Designing a minibinder against BlaI

The target was BlaI, a bacterial transcriptional regulator. Its binding site was a mostly helical surface with hydrophobic patches among charged residues, and the binder was a 79-residue protein with three helices.

Target sequence: MFSPLEAEVMRVIWRKGSATVREVWLALRDDGKRLAYTTVMTVMVRLHEKGLLRRVKEGKGYRYFPTQPHETLLRRFAMAVVDRLVAVFGEPAVSYLAEIVAERRRR

Starting binder sequence: MELTPEERRERRLMIGGMWAAAALSPAARFLGPDEELERLAEEFDELFDELGRRARLSPEEVRAVREAGRRFHRRYFYQ

Co-folded model of the target and the binder:
Amino acid sequence: MFSPLEAEVMRVIWRKGSATVREVWLALRDDGKRLAYTTVMTVMVRLHEKGLLRRVKEGKGYRYFPTQPHETLLRRFAMAVVDRLVAVFGEPAVSYLAEIVAERRRR
Amino acid sequence: MELTPEERRERRLMIGGMWAAAALSPAARFLGPDEELERLAEEFDELFDELGRRARLSPEEVRAVREAGRRFHRRYFYQ
Repeated sequence: MFSPLEAEVMRVIWRKGSATVREVWLALRDDGKRLAYTTVMTVMVRLHEKGLLRRVKEGKGYRYFPTQPHETLLRRFAMAVVDRLVAVFGEPAVSYLAEIVAERRRR
Repeated sequence: MELTPEERRERRLMIGGMWAAAALSPAARFLGPDEELERLAEEFDELFDELGRRARLSPEEVRAVREAGRRFHRRYFYQ
């Protein structure tokens, strides 16, 4: 789904709700990632071309927004985990896990 | 190792749950540093630990299961 840098850029944008290239570049720098501004811009344009970001004009550049909320991606991954759990450990693994979760919730 | 067939089956289900928790915890943290997702990640970590205790896994077995779950997370998101 993502290259490592694409993933970090998406995390920044989900955290902020939206971002310009400069805002992402500064946030990554604050996280200790020393990247060229043009590298960050290229990644954000690529994410836009992939349909993972939308953008609106803001001044001389763009403000980028996620096209999907991060909750949707978490749900999709959870479904993939369930599918793999069944394939490797069998359907009873799902029932067992659900039972344990219910026990913990009653505390 | 003198587990009954039923005990071995239950232990396998616990390992499956641990694997799932180990995959989901980093995914929740990856998708955003918000309070709800951080709390959810903590709940998966606690579930992992609880099942590891119930299954009486060695530290080496715990590490192997954790790595397997984290690898599934990485493969899904970081192809």

All structures and effects on binding described here came from computation rather than experiment. Each candidate added mutations to the current lead, initially the starting binder, and was compared with it. Mutations always refer to the binder, and target residues are labelled as such.

The first candidate was F30L+H73A. F30, in helix 1, lay against target A7 and R11, its backbone hydrogen bonding to R11, while H73, in helix 3, touched target F77. The pair outperformed the start in silico and became the current lead. L30 kept the hydrogen bond and the contact with target A7, and A73 still reached target F77. Binder P33 and L37 gained contacts, so the smaller side chains may have let the neighbouring region settle differently.

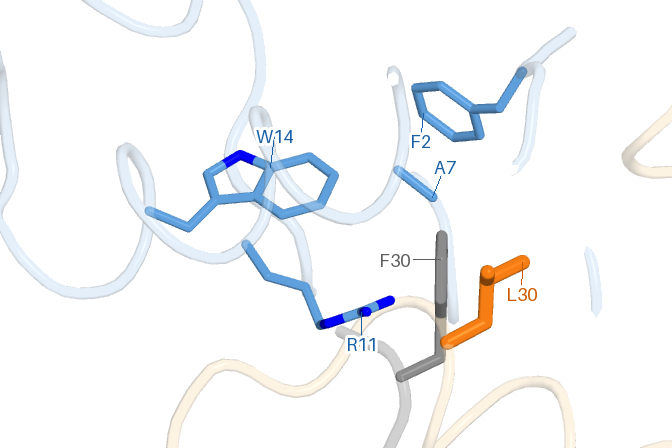
F30L is shown with the old side chain in gray, the new one in orange, and target F2, A7, R11 and W14 in blue. Only one of the repeated predictions is pictured each time, with dashes for its possible hydrogen bonds; the description keeps to bonds found in a majority of the models.

In F44L+Y78M, F44 in helix 2 had no lasting contact with the target, whereas Y78, in the binder's tail, rested on target F2, S3 and P4. Computed binding went down, and the pair was dropped. L44 stayed off the interface, and M78 only grazed target M1. Either the lost aromatic contacts or a change in the binder's internal packing could have been responsible.

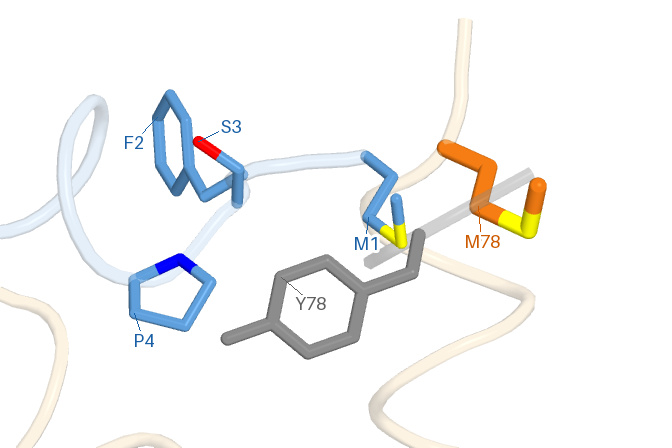
Y78M is shown with target M1, F2, S3 and P4.

P33A+Y78M combined the same tail mutation with one at P33, a loop residue touching target W14, R15 and H70. This candidate ranked higher and became the current lead. A33 kept those neighbours, while M78 just brushed target M1 and F2. Since Y78M appeared in both a loss and a gain, its partner evidently mattered. Alanine may have relaxed a loop that proline had constrained.

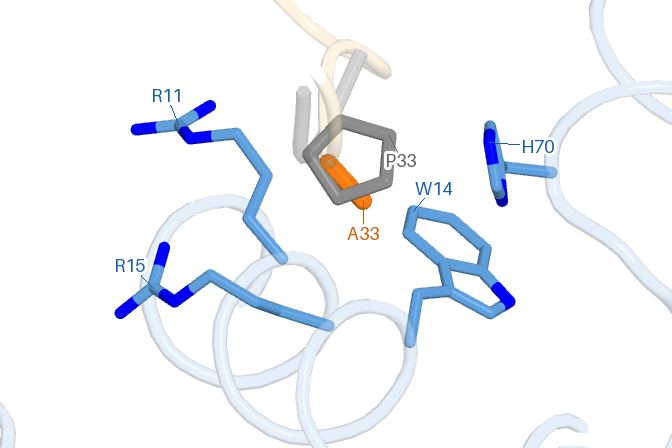
P33A is shown with target R11, W14, R15 and H70.

L13G+R29L altered helix 1, where L13 sat against target P92, A93 and Y96, and R29 skimmed target R11. The predicted effect was negative, so the lead stood. G13 made only faint contact with target A93 and Y96, and L29 remained marginal. Glycine removes a hydrophobic side chain and tends to destabilize helices, making it the likelier cause.

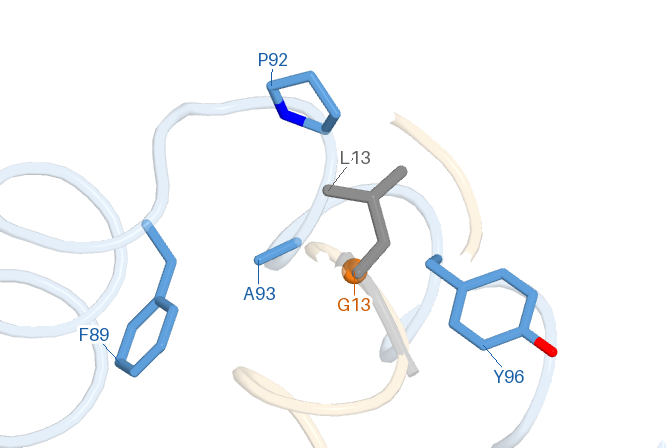
L13G is shown with target F89, P92, A93 and Y96.

Y76M+F77I replaced adjacent aromatics in helix 3. Y76 touched target F77 and A80, while binder F77 met target M1, F2 and F77 and formed backbone hydrogen bonds with M1 and F2. By the model, this candidate was far less likely to bind, and it was discarded. M76 lost target A80, and I77 lost both its packing and its hydrogen bond with target M1. Broad rings probably covered this surface better, though the two effects could not be separated.

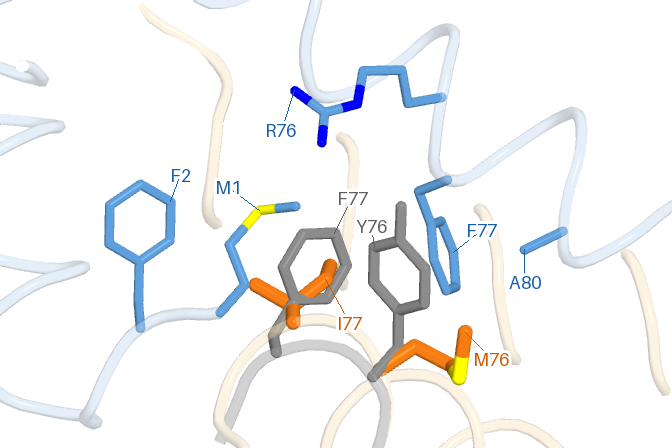
F77I and Y76M are shown with target M1, F2, R76, F77 and A80.

L13R+L30F changed the leucine against target P92, A93 and Y96, and the one beside target A7 and R11. It underperformed in silico and was set aside. R13 kept the same neighbours and F30 added target F2, but binder A33 lost target R15. A charge may have suited the largely nonpolar pocket poorly, or restoring phenylalanine may have undone an earlier gain.

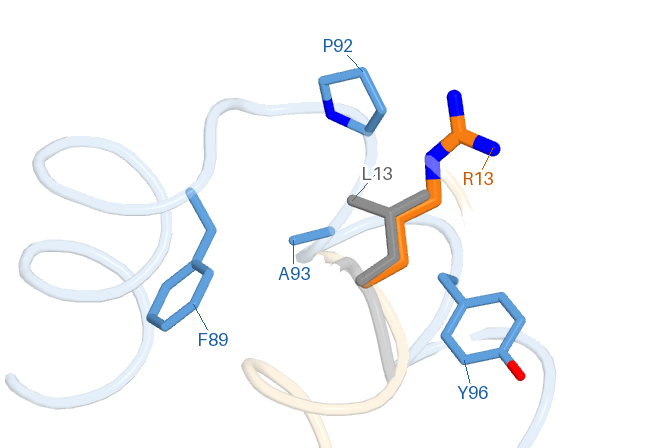
L13R is shown with target F89, P92, A93 and Y96.

In E10V+L37A, E10 of helix 1 had leaned on target Y96, and L37 of helix 2 on target H70 and L74. Computed binding fell sharply, leaving the lead unchanged. V10 hardly reached target Y96, A37 lost its hold altogether, and binder A33 parted from target H70. Alanine was probably too short to support this end of the interface, although E10V may have contributed.

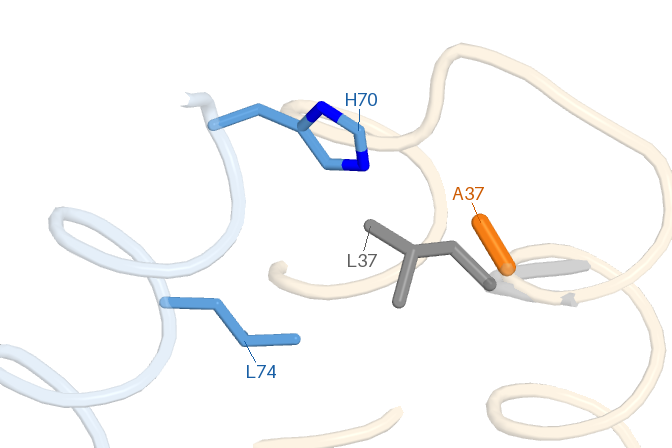
L37A is shown with target H70 and L74.

P26A+A73T involved P26, in helix 1 and without a regular target partner, and A73, next to target F77. The predicted effect was positive, and this became the current lead. A26 stayed off the target, T73 kept target F77, and binder M78 picked up target P4, while several other contacts disappeared. The contacts did not explain the gain. Alanine may have steadied the helix by supplying the backbone amide hydrogen that proline lacks.

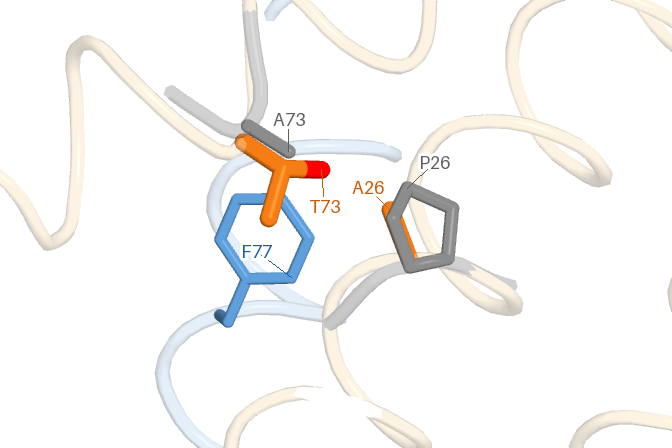
A73T and P26A are shown with target F77.

L31N+L51F changed L31 in helix 1, nestled among target W14, L73 and L74, and L51 in helix 2, against target I100. It ranked much lower and was not kept. N31 lost target L73 and gained H70, F51 added target L97, and binder R12 lost its hydrogen bonds to the backbone of target V88 and F89. A polar amide in a hydrophobic pocket was a plausible cost, as was a ring displacing nearby helices.

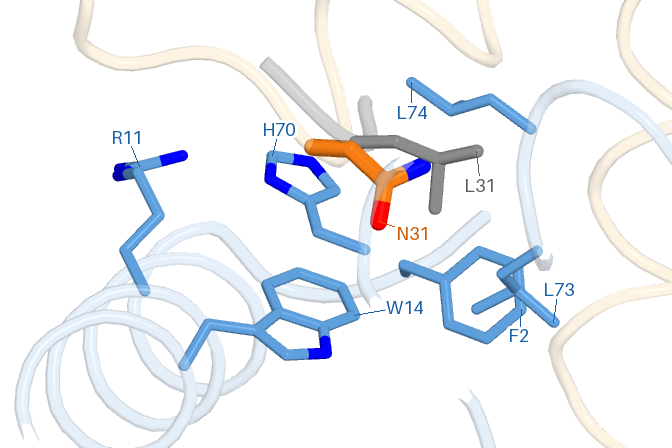
L31N is shown with target F2, R11, W14, H70, L73 and L74.

W19Q+F72Q removed two large aromatics. W19, in helix 1, covered target V81, R84 and L85, and F72, in helix 3, covered target F77, A80, V81 and R84. Computed binding was about the same, and the lead was retained. Both glutamines touched the target only lightly, and binder R12 lost its hydrogen bonds. Binder E10 gained a hydrogen bond to target Y96, and L13 reached target F89 and L97, which may have compensated. Extensive contact did not necessarily make a residue essential.

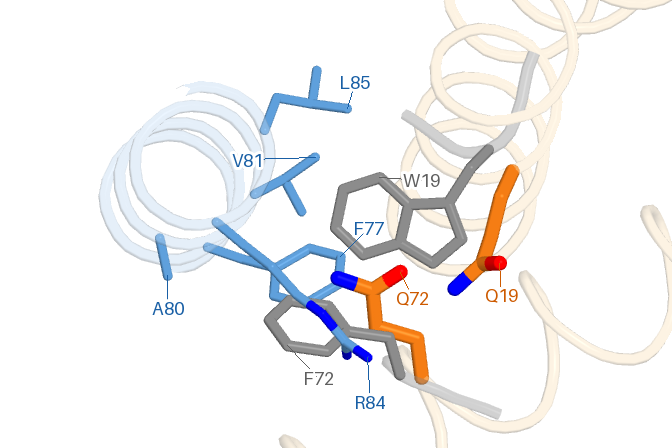
F72Q and W19Q are shown with target F77, A80, V81, R84 and L85.

I15V+A28S made small changes in helix 1, where I15 grazed target F89 and A28 grazed target L74. The ranking hardly moved, and the lead stayed. V15 and S28 kept the same faint contacts, consistent with peripheral positions tolerating conservative changes.

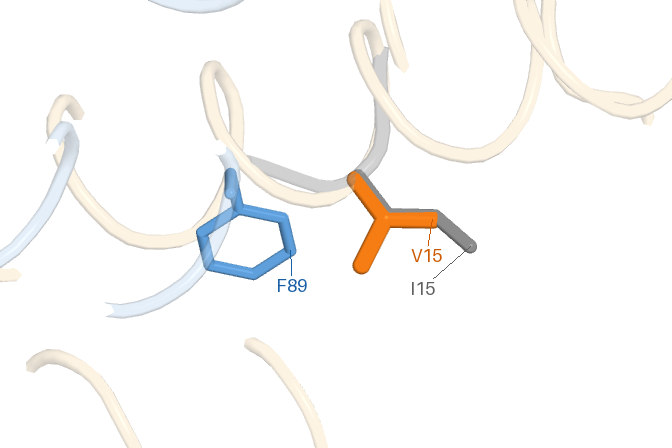
I15V is shown with target F89.

In E50F+T73L, E50 of helix 2 had formed salt bridges with target R104 and R107, and T73 had touched target F77. This candidate was less likely to bind, by the model, and was dropped. F50 lay against target I100 and R104, L73 kept target F77, and binder M78 lost target P4. Nonpolar contact probably failed to replace the charge pairing, though leucine might also have crowded position 73.

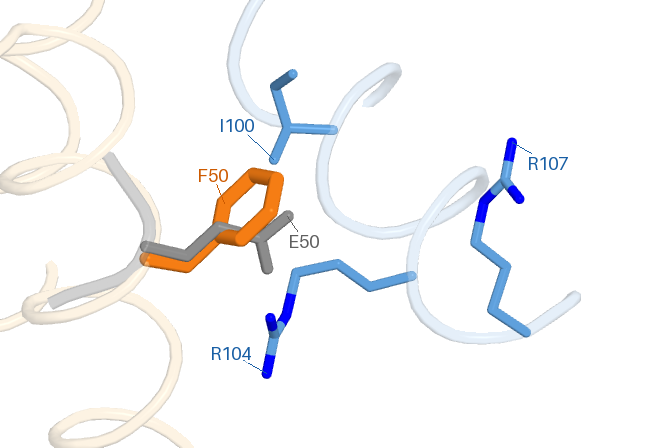
E50F is shown with target I100, R104 and R107.

I15L+A20E again altered helix 1, with I15 at the edge of target F89 and A20 just reaching target V81, L85 and L97. The predicted effect was strongly negative, and neither mutation was kept. L15 remained peripheral, but E20 pressed against target V81 and L97, and binder L51 lost target I100. Burying a carboxylate among hydrophobic side chains is costly, so A20E was the stronger suspect.

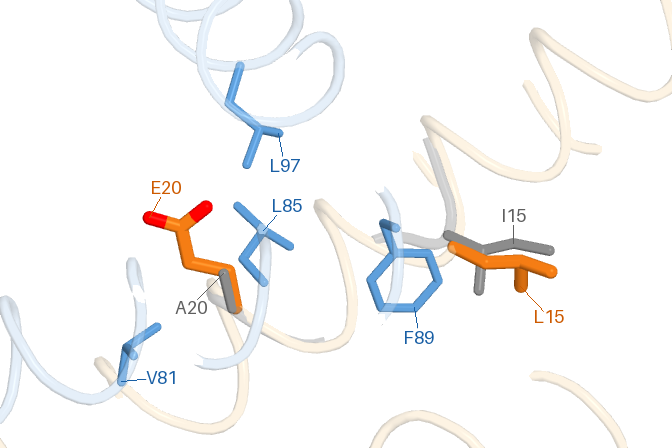
A20E and I15L are shown with target V81, L85, F89 and L97.

A33L+L51V enlarged the loop residue beside target W14, R15 and H70 and shortened the one against target I100. It underperformed the lead by a wide margin in silico and was discarded. L33 exchanged target R15 for R11, and V51 moved from target I100 to Y96. Leucine may have crowded the loop, while valine has less reach and is less favorable in helices.

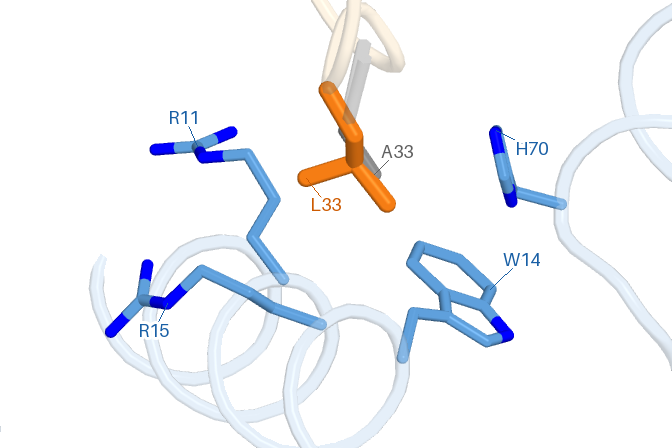
A33L is shown with target R11, W14, R15 and H70.

E46Y+F77M replaced E46 in helix 2, salt bridged to target R104, and binder F77, against target M1, F2 and F77. Computed binding declined, so the lead held. Y46 touched target R104 without pairing with its charge, and binder E50 lost its salt bridges too. M77 kept the backbone hydrogen bonds but no longer packed with target M1 or F2. Both losses could have mattered.

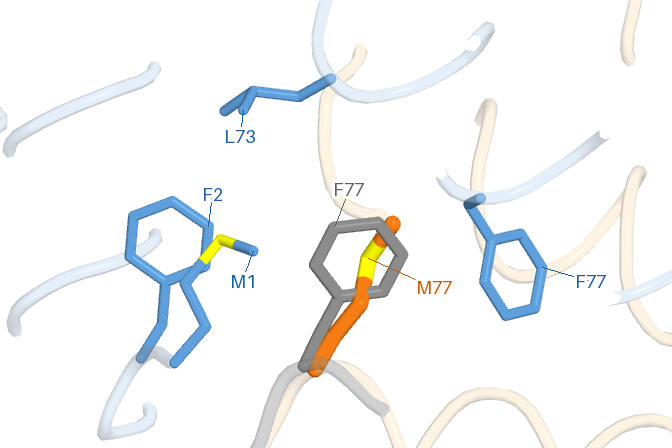
F77M is shown with target M1, F2, L73 and F77.

W19Y+L37R changed W19, over target V81, R84 and L85, and L37, against target H70. It ranked lower and was not adopted. Y19 hydrogen bonded to target R84 and touched F89 but lost V81 and L85, while R37 kept target H70 and formed a salt bridge with E71. These exposed polar interactions may have been worth less than leucine's packing. The earlier tolerance of glutamine at 19 pointed tentatively to L37R.

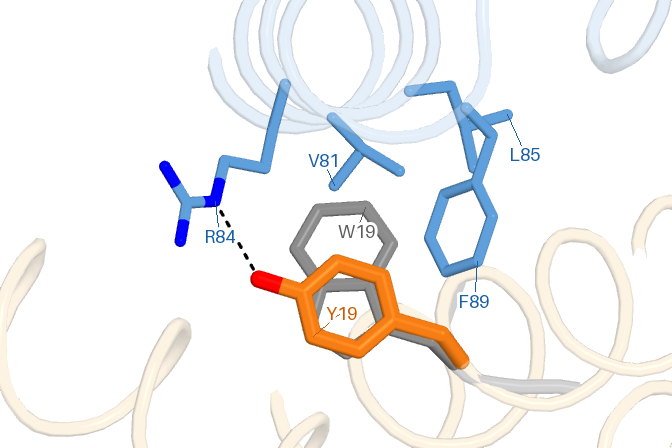
W19Y is shown with target V81, R84, L85 and F89.

The best design overall was the lead established by P26A+A73T, which carried P26A+F30L+P33A+H73T+Y78M relative to the start. It ranked far higher than the starting binder, and its interface was predicted with confidence.

Final binder sequence: MELTPEERRERRLMIGGMWAAAALSAAARLLGADEELERLAEEFDELFDELGRRARLSPEEVRAVREAGRRFTRRYFMQ

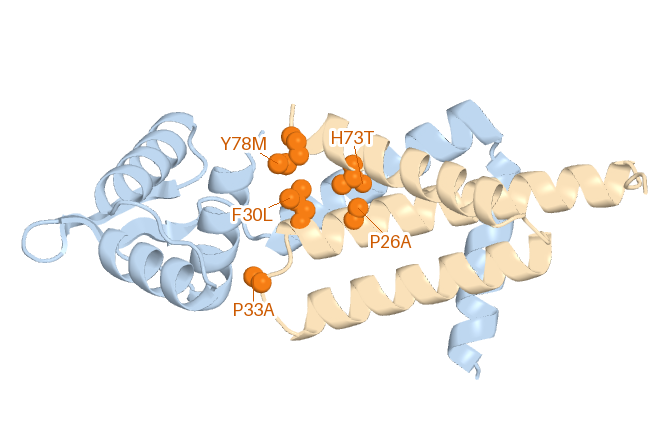
The final complex is shown with the target in pale blue, the binder in pale orange, and side chains that differ from the start as orange spheres.

The predictions favored hydrophobic coverage of this target with charge pairing at its edge, although paired mutations left individual contributions uncertain. On the binder, they favored leucine at 13 against target P92, A93 and Y96, at 31 against target W14, L73 and L74, at 37 beside target H70, and at 51 against target I100. Aromatics at 76 and 77 suited target F77 and the target's N-terminus, and glutamates at 46 and 50 complemented target R104 and R107. Binder A23, L24 and A27 around target F77, and R12 with its hydrogen bonds to the target backbone, also carried the interface but were never varied.

The model also favored designs with alanine in place of proline at 26 and 33, leucine at 30 and a small side chain at 73, while the aromatics at 19 and 72 appeared replaceable together. Its results argued against a charge at 13 or 20, glycine at 13, a polar residue at 31, bulk at 33, shortening or charging 37, resizing 51, and giving up the terminal aromatics or the glutamate salt bridges for other contacts.